Designing a minibinder against bacterial shikimate kinase

The site on bacterial shikimate kinase posed a problem of mixed chemistry. Across its helices and loops, leucines and aromatic rings lay among lysines, arginines and acidic side chains. A binder to such a surface has to cover nonpolar patches while compensating the polar groups from which it strips water.

Target sequence: MKNIFLIGLPGSGKSTFGKSLASELDINHIDLDQVIESKEKKSITDIFKAHGETYFREIERKTLQEFLEEPQAEIISCGGGTPCFYDNMSRMNAAGLTIFLDIPVATIVKRVVDNHDRPLLKKKNLEKTIIQLRGERIKYYHQAKLIFDETHTLAEAVEEIQPYLKIQP

The starting minibinder had 79 residues, forming three helices and a C-terminal tail.

Starting sequence: SLKERVREIIRLLREDVARARREGRVADEEVLRSYRGQLDDIERAVDADDDLVEDGAEKAKFLSQLRPDEFFPGQEPQQ

Structure prediction before any mutation:
Amino acid sequence: MKNIFLIGLPGSGKSTFGKSLASELDINHIDLDQVIESKEKKSITDIFKAHGETYFREIERKTLQEFLEEPQAEIISCGGGTPCFYDNMSRMNAAGLTIFLDIPVATIVKRVVDNHDRPLLKKKNLEKTIIQLRGERIKYYHQAKLIFDETHTLAEAVEEIQPYLKIQP
Amino acid sequence: SLKERVREIIRLLREDVARARREGRVADEEVLRSYRGQLDDIERAVDADDDLVEDGAEKAKFLSQLRPDEFFPGQEPQQ
């Protein structure tokens, strides 16, 4: 197996889980949005401000393509929208292992609002926004080869992934 | 500064929401109002209390990742 691609909603813990998984497997972790920011010398927000979403999605597609062309057993955490544009999802599935982190909306909401004693965001309002986004994107996320949820331990995930980690010297 | 960055993120997201509404691209007005209300809550908090600026930045960044596709698919380049 070449690359492992983590997909899912914002707040599903793709980067945190990806780092833990990469450490356990002794391979590199890559955050696709951070690679884009490094190449553009701008935050994602500044890219959107300067050039708009169409430009960002084109850069995202091109940046993703670099990992698809250079098979290395790396864990790549994708942005929440990466699977939803162009043919990115089908290309990731052709090139490696895709894993959807299917975390319940209520859990994502709790993670976001529980990190401060005086929460800035109201749970009900945030939940509505996340439910809408999930509804728009789930048809792409469900194309993943594996689906993990919050009940999967790291050890269980490693066991399920091992058969896909073929020798890549 | 971080406060200026929070204000800028909020401004950008408000513009995207306003554009989506003008163009008739909003399928669920309650979701739109909830999203706008969250932007307003963050801005009020960071304007009133500098101790909330770091949390406001985290929340604004999180909301920027939740931009519903129906709000943003027609976003025009700035350049």
């Amino acid at each position: 197996m070449k690359n492992i691609f983590l997909i899912g909603l914002p707040g599903s813990g793709k980067s945190t889980f990806g780092k833990s998984l990469a450490s356990e497997l002794d391979i590199n972790h890559i955050d696709l949005d951070q690679v884009i920011e490094s190449k553009e010398k701008k935050s994602i927000t500044d890219i959107f401000k300067a050039h708009g979403e169409t430009y960002f999605r084109e850069i995202e597609r091109k940046t993703l393509q670099e990992f698809l062309e250079e098979p290395q057993a790396e864990i790549i955490s994708c942005g929440g929208g990466t699977p939803c544009f162009y043919d990115n999802m089908s290309r990731m599935n052709a090139a490696g292992l895709t894993i959807f982190l299917d975390i319940p909306v209520a859990t994502i909401v709790k993670r976001v609002v529980d990190n401060h004693d005086r929460p800035l965001l109201k749970k009900k309002n945030l939940e509505k926004t996340i439910i809408q986004l999930r509804g728009e994107r789930i048809k792409y996320y469900h194309q993943a080869k594996l689906i993990f949820d919050e009940t999967h331990t790291l050890a269980e995930a490693v066991e399920e992934i091992q058969p896909y980690l073929k020798i890549q010297p | 500064s971080l406060k200026e960055r929070v204000r800028e993120i909020i401004r950008l997201l408000r513009e995207d929401v306003a554009r989506a509404r003008r163009e008739g691209r909003v399928a669920d007005e309650e979701v739109l109002r909830s999203y706008r209300g969250q932007l307003d809550d963050i801005e009020r908090a960071v304007d009133a209390d500098d101790d909330l600026v770091e949390d406001g930045a985290e929340k604004a960044k999180f909301l920027s990742q939740l931009r519903p596709d129906e709000f943003f698919p027609g976003q025009e380049p700035q350049q």

All structures and binding outcomes described here were computed, and none came from an assay. Each variant made one or more swaps in the incumbent, the best design up to that point, and was compared with it. Swaps always refer to binder residues.

1. R67M, just past the third helix, underperformed the starting design in silico and was dropped. The arginine had rested against target F48, whereas the methionine variant could not be placed reliably. Methionine can also lie against an aromatic ring, so the arginine's charge or reach may have mattered.

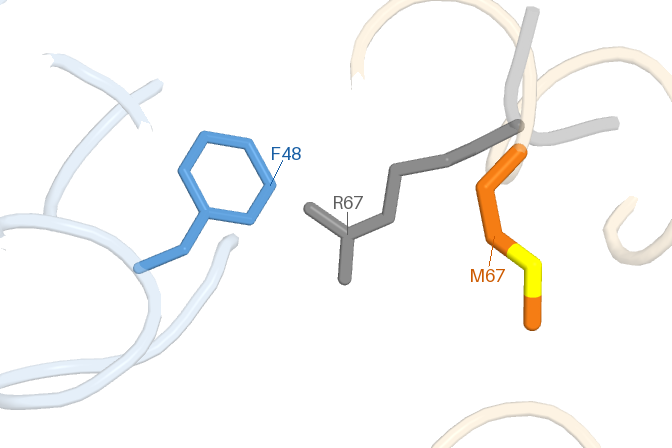
R67M near target F48, with the old side chain gray, the new one orange and target residues blue. Throughout, dashed lines are the polar contacts of just the one model drawn; the text follows the consensus of the predictions, so the two can differ.

2. G37E, in the second helix, was expected to enhance affinity greatly, and this variant became the incumbent. Glycine had made no lasting contact, but glutamate formed a salt bridge with target K122 and a hydrogen bond to target N125. Nearby, binder Q38 gained a hydrogen bond to the N125 backbone, and binder A45 settled against target L120. The acid probably supplied a missing partner for the lysine, and replacing glycine may also have steadied the helix.

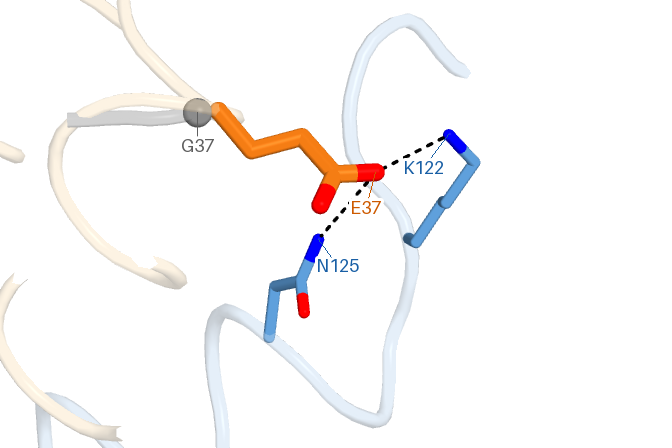
G37E with target K122 and N125.

3. With E76V in the tail, predicted binding was much weaker, and the incumbent stayed. Neither glutamate nor valine touched the target consistently, so the contacts did not explain the loss.

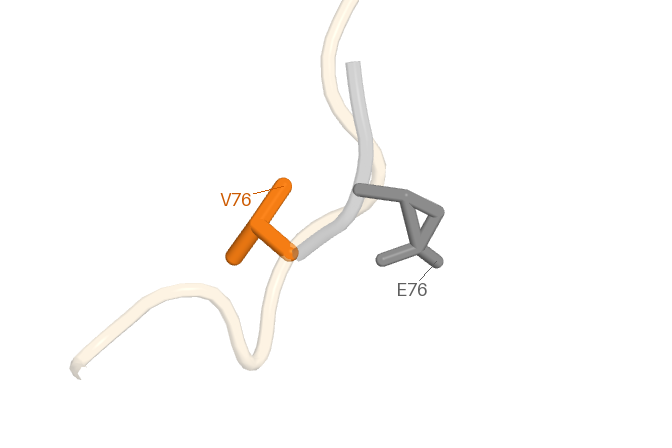
E76V, with no target residue near enough to draw.

4. D69L, early in the tail, underperformed by a wide margin in silico and was discarded. Aspartate had formed a salt bridge with target R137 and a backbone hydrogen bond to target E136, despite sharing that residue's charge. Leucine found no stable partner, the binder shifted, and binder E37 and Q38 lost their hydrogen bonds to target N125. The aspartate apparently helped to position the whole binder.

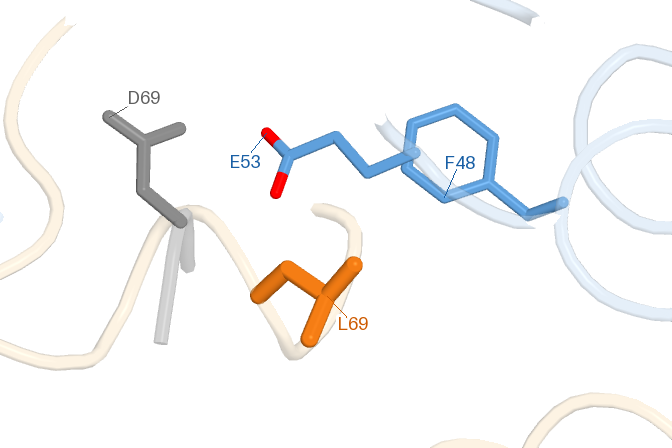
D69L with target F48 and E53, the old binder superimposed on the new pose.

5. Q38L in the second helix and K59Y in the third were together expected to reduce affinity sharply, and neither was kept. Q38 had hydrogen-bonded to target T129 and the backbone of N125 and L126, and K59 to target N115 and the backbone of V112. The variant had no dependable binding pose. Loss of these polar links was a plausible cause, though the effects of the swaps could not be separated.

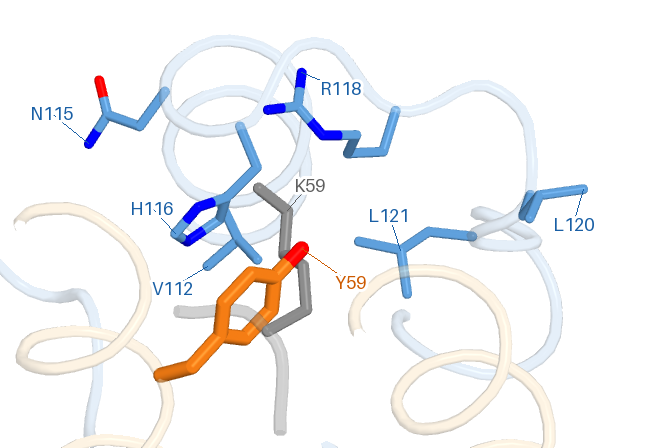
K59Y among target V112, N115, H116, R118, L120 and L121.

6. S64A in the third helix, combined with F72P in the tail, outperformed the incumbent in silico, and both were carried forward alongside G37E. Position 64 only grazed target T45 before and after. F72 had lain against target F48 and E53, while proline merely brushed target F85. Proline restricts the backbone and may have rearranged the tail: in the new incumbent, binder D69 also reached target R57, and binder E76 met target Y86. Neither swap was tried alone, so the credit belonged to the pair.

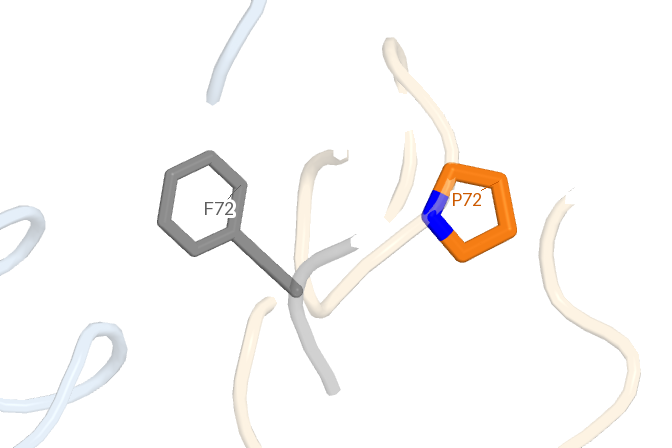
F72P, with no target residue within drawing range.

7. Pairing the tail swaps D69L and E76V made predicted binding far weaker, and both were rejected. D69 had formed salt bridges with target R57 and R137, and E76 had leaned on target Y86. Without them, no convincing complex emerged, in keeping with the harm each swap had done to the previous incumbent.

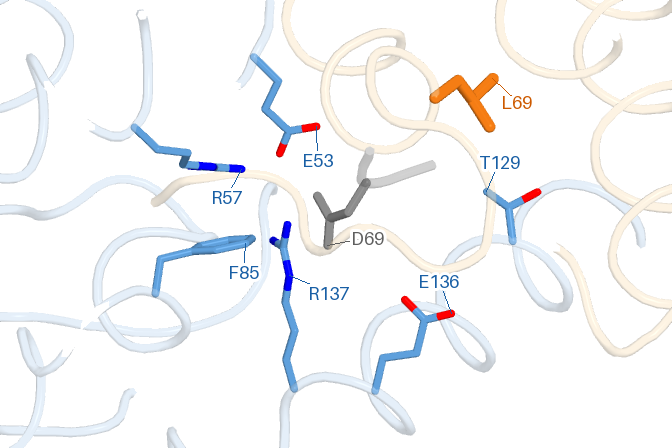
D69L with target E53, R57, F85, T129, E136 and R137.

8. E70M, also in the tail, was expected to reduce affinity greatly and was set aside. Glutamate had sat against target E53 and made a backbone hydrogen bond to it. Methionine removed the pairing of like charges but held no steady contact. Any relief from repulsion seemed to be outweighed by a poorer seating of the tail.

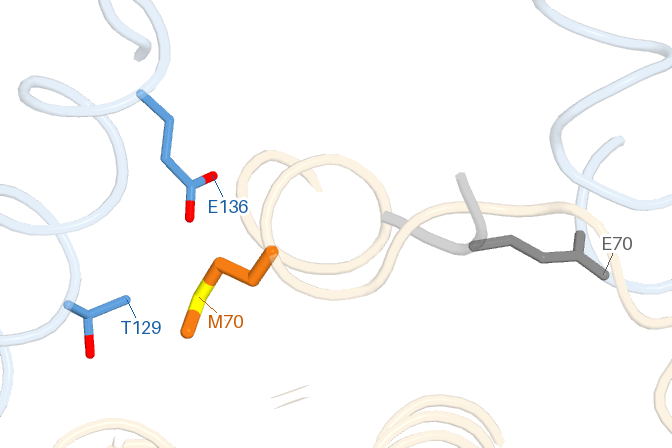
E70M with target T129 and E136, the old binder superimposed on the new pose.

9. The variant with D55T in the third helix and P77V in the tail underperformed in silico, leaving the incumbent in place. Position 55 stayed against target L120 but lost target H116, while position 77 kept target Y86 but lost target T54 and R57. The thinner packing at either site could have been responsible.

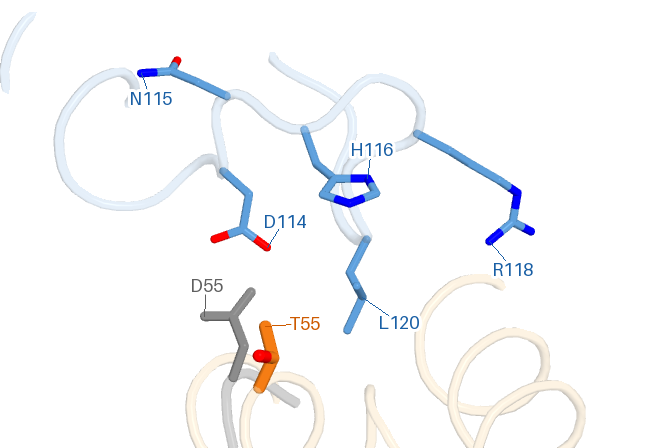
D55T with target D114, N115, H116, R118 and L120.

10. Predicted binding was weaker with K59L, so the third helix kept its lysine. Leucine nestled against target H116, L120 and L121, but could not reproduce the hydrogen bonds to target N115 and the V112 backbone. Nonpolar contact apparently did not make up for them.

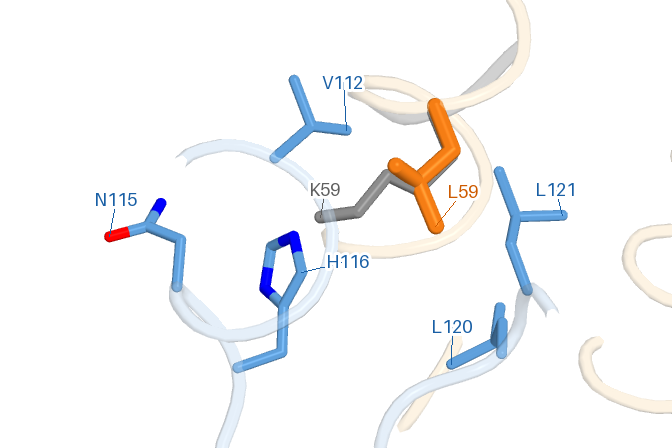
K59L beside target V112, N115, H116, L120 and L121.

11. Q38N in the second helix, with D69L in the tail, underperformed heavily in silico and was not retained. The binder's placement became uncertain. Asparagine kept the amide but may have been too short for glutamine's bonds to target N125, L126 and T129. However, D69L had already been damaging alone, so the effect of Q38N remained unknown.

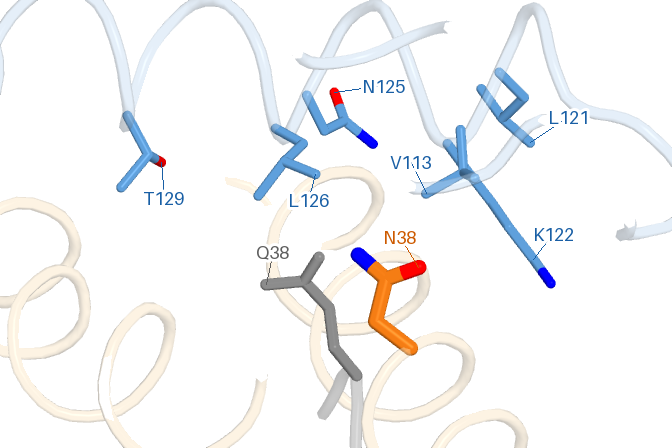
Q38N with target V113, L121, K122, N125, L126 and T129.

12. S34A in the second helix and E76V in the tail gave much weaker predicted binding, and the incumbent stood. Alanine kept serine's contact with target N125 but not target K128, and valine scarcely reached target Y86. The binder moved, breaking the salt bridge from its E37 to target K122. Given the earlier result for E76V alone, S34A was not necessarily at fault.

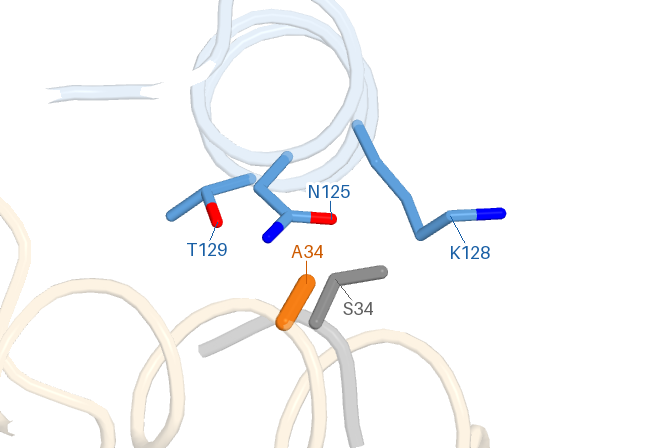
S34A with target N125, K128 and T129.

13. D69L, now made alone in the current incumbent, was expected to reduce affinity steeply and was turned down. Aspartate's salt bridges to target R57 and R137 gave way to a glancing contact with R137. Distant links also broke, including binder R5 to target S43 and binder E37 to target K122. This supported the idea that the aspartate anchored the binder in both arrangements of the tail.

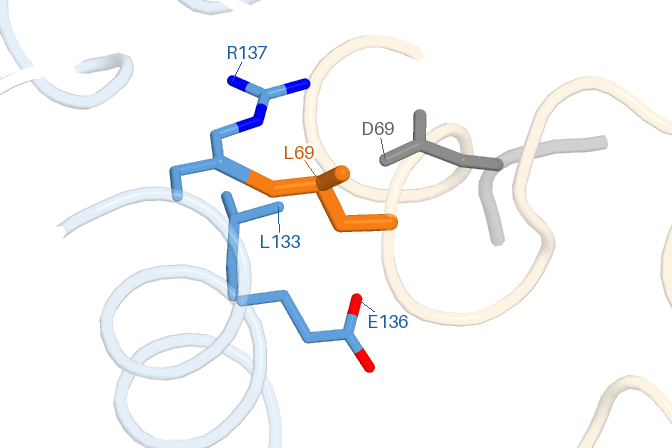
D69L near target L133, E136 and R137.

14. K59R, in the third helix, greatly underperformed in silico and was abandoned. The charge was preserved, yet no reliable pose was found. The broad guanidinium group may not have fitted where lysine's compact amine bonded to target N115 and the V112 backbone. Together with K59L, this suggested that both shape and hydrogen bonding mattered here.

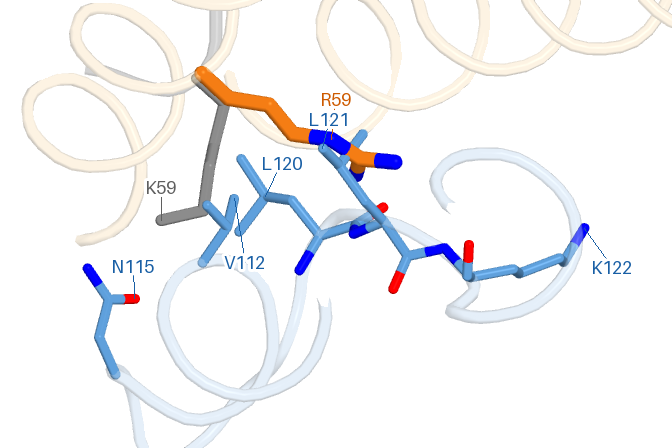
K59R with target V112, N115, L120, L121 and K122.

15. With F62R and Q65E, both in the third helix, predicted binding was far weaker, and neither was adopted. F62 had occupied a nonpolar patch formed by target P10, G11, V112, L126 and I130, and Q65 had also touched P10. The variant lacked a well-defined pose. Putting a charge into that patch was the likelier cause, although Q65E could have contributed.

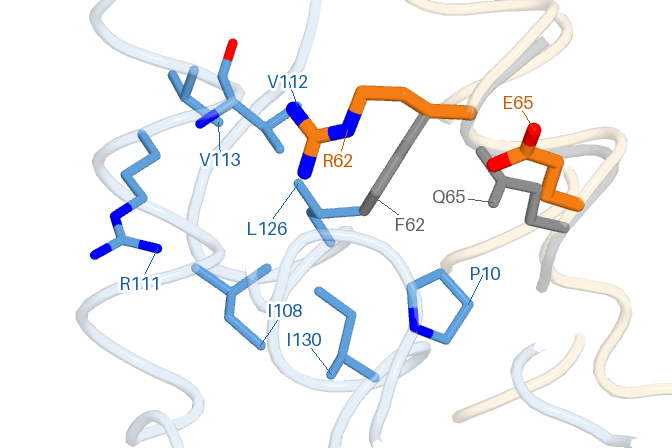
F62R and Q65E with target P10, I108, R111, V112, V113, L126 and I130.

16. E30W, in the second helix, was expected to reduce affinity markedly, so glutamate stayed. It had lain against target K128, whereas the tryptophan variant could not be positioned with confidence. A bulky neutral ring probably suited that basic neighbour less well than a flexible acid did.

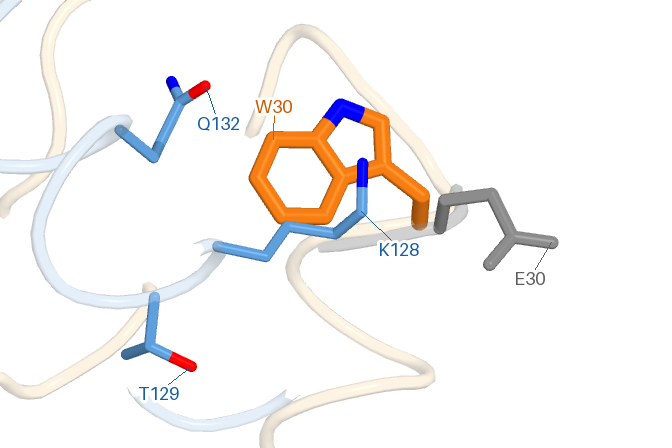
E30W with target K128, T129 and Q132.

The best design overall carried G37E, S64A and F72P. Its predicted binding was far stronger than that of the starting design, and its interface was modelled with confidence.

Final sequence: SLKERVREIIRLLREDVARARREGRVADEEVLRSYREQLDDIERAVDADDDLVEDGAEKAKFLAQLRPDEFPPGQEPQQ

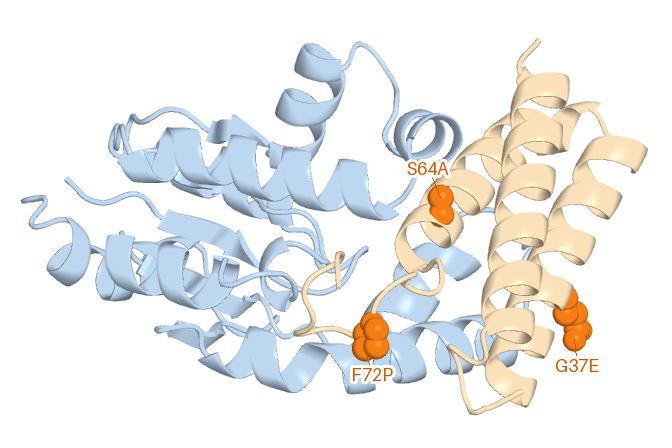
The final complex, with the target pale blue, the binder pale orange and the side chains changed by G37E, S64A and F72P as orange spheres.

For this target, the predictions favored nonpolar packing surrounded by closely matched polar groups. On the binder's second helix, that meant an acid at 37 facing target K122 and N125, glutamate at 30 beside target K128, and probably glutamine at 38 to reach the target backbone. The third helix did best with lysine at 59 and probably needed a large nonpolar side chain at 62, although positions 38 and 62 were changed only in paired swaps. In the tail, the predictions favored aspartate at 69 for target R57 and R137, glutamates at 70 and 76, and proline at 72 together with alanine at 64 in the preceding helix. The changes to avoid were hydrophobic replacements for these acids, even those near a like charge or without a visible partner, and leucine or arginine in place of binder K59.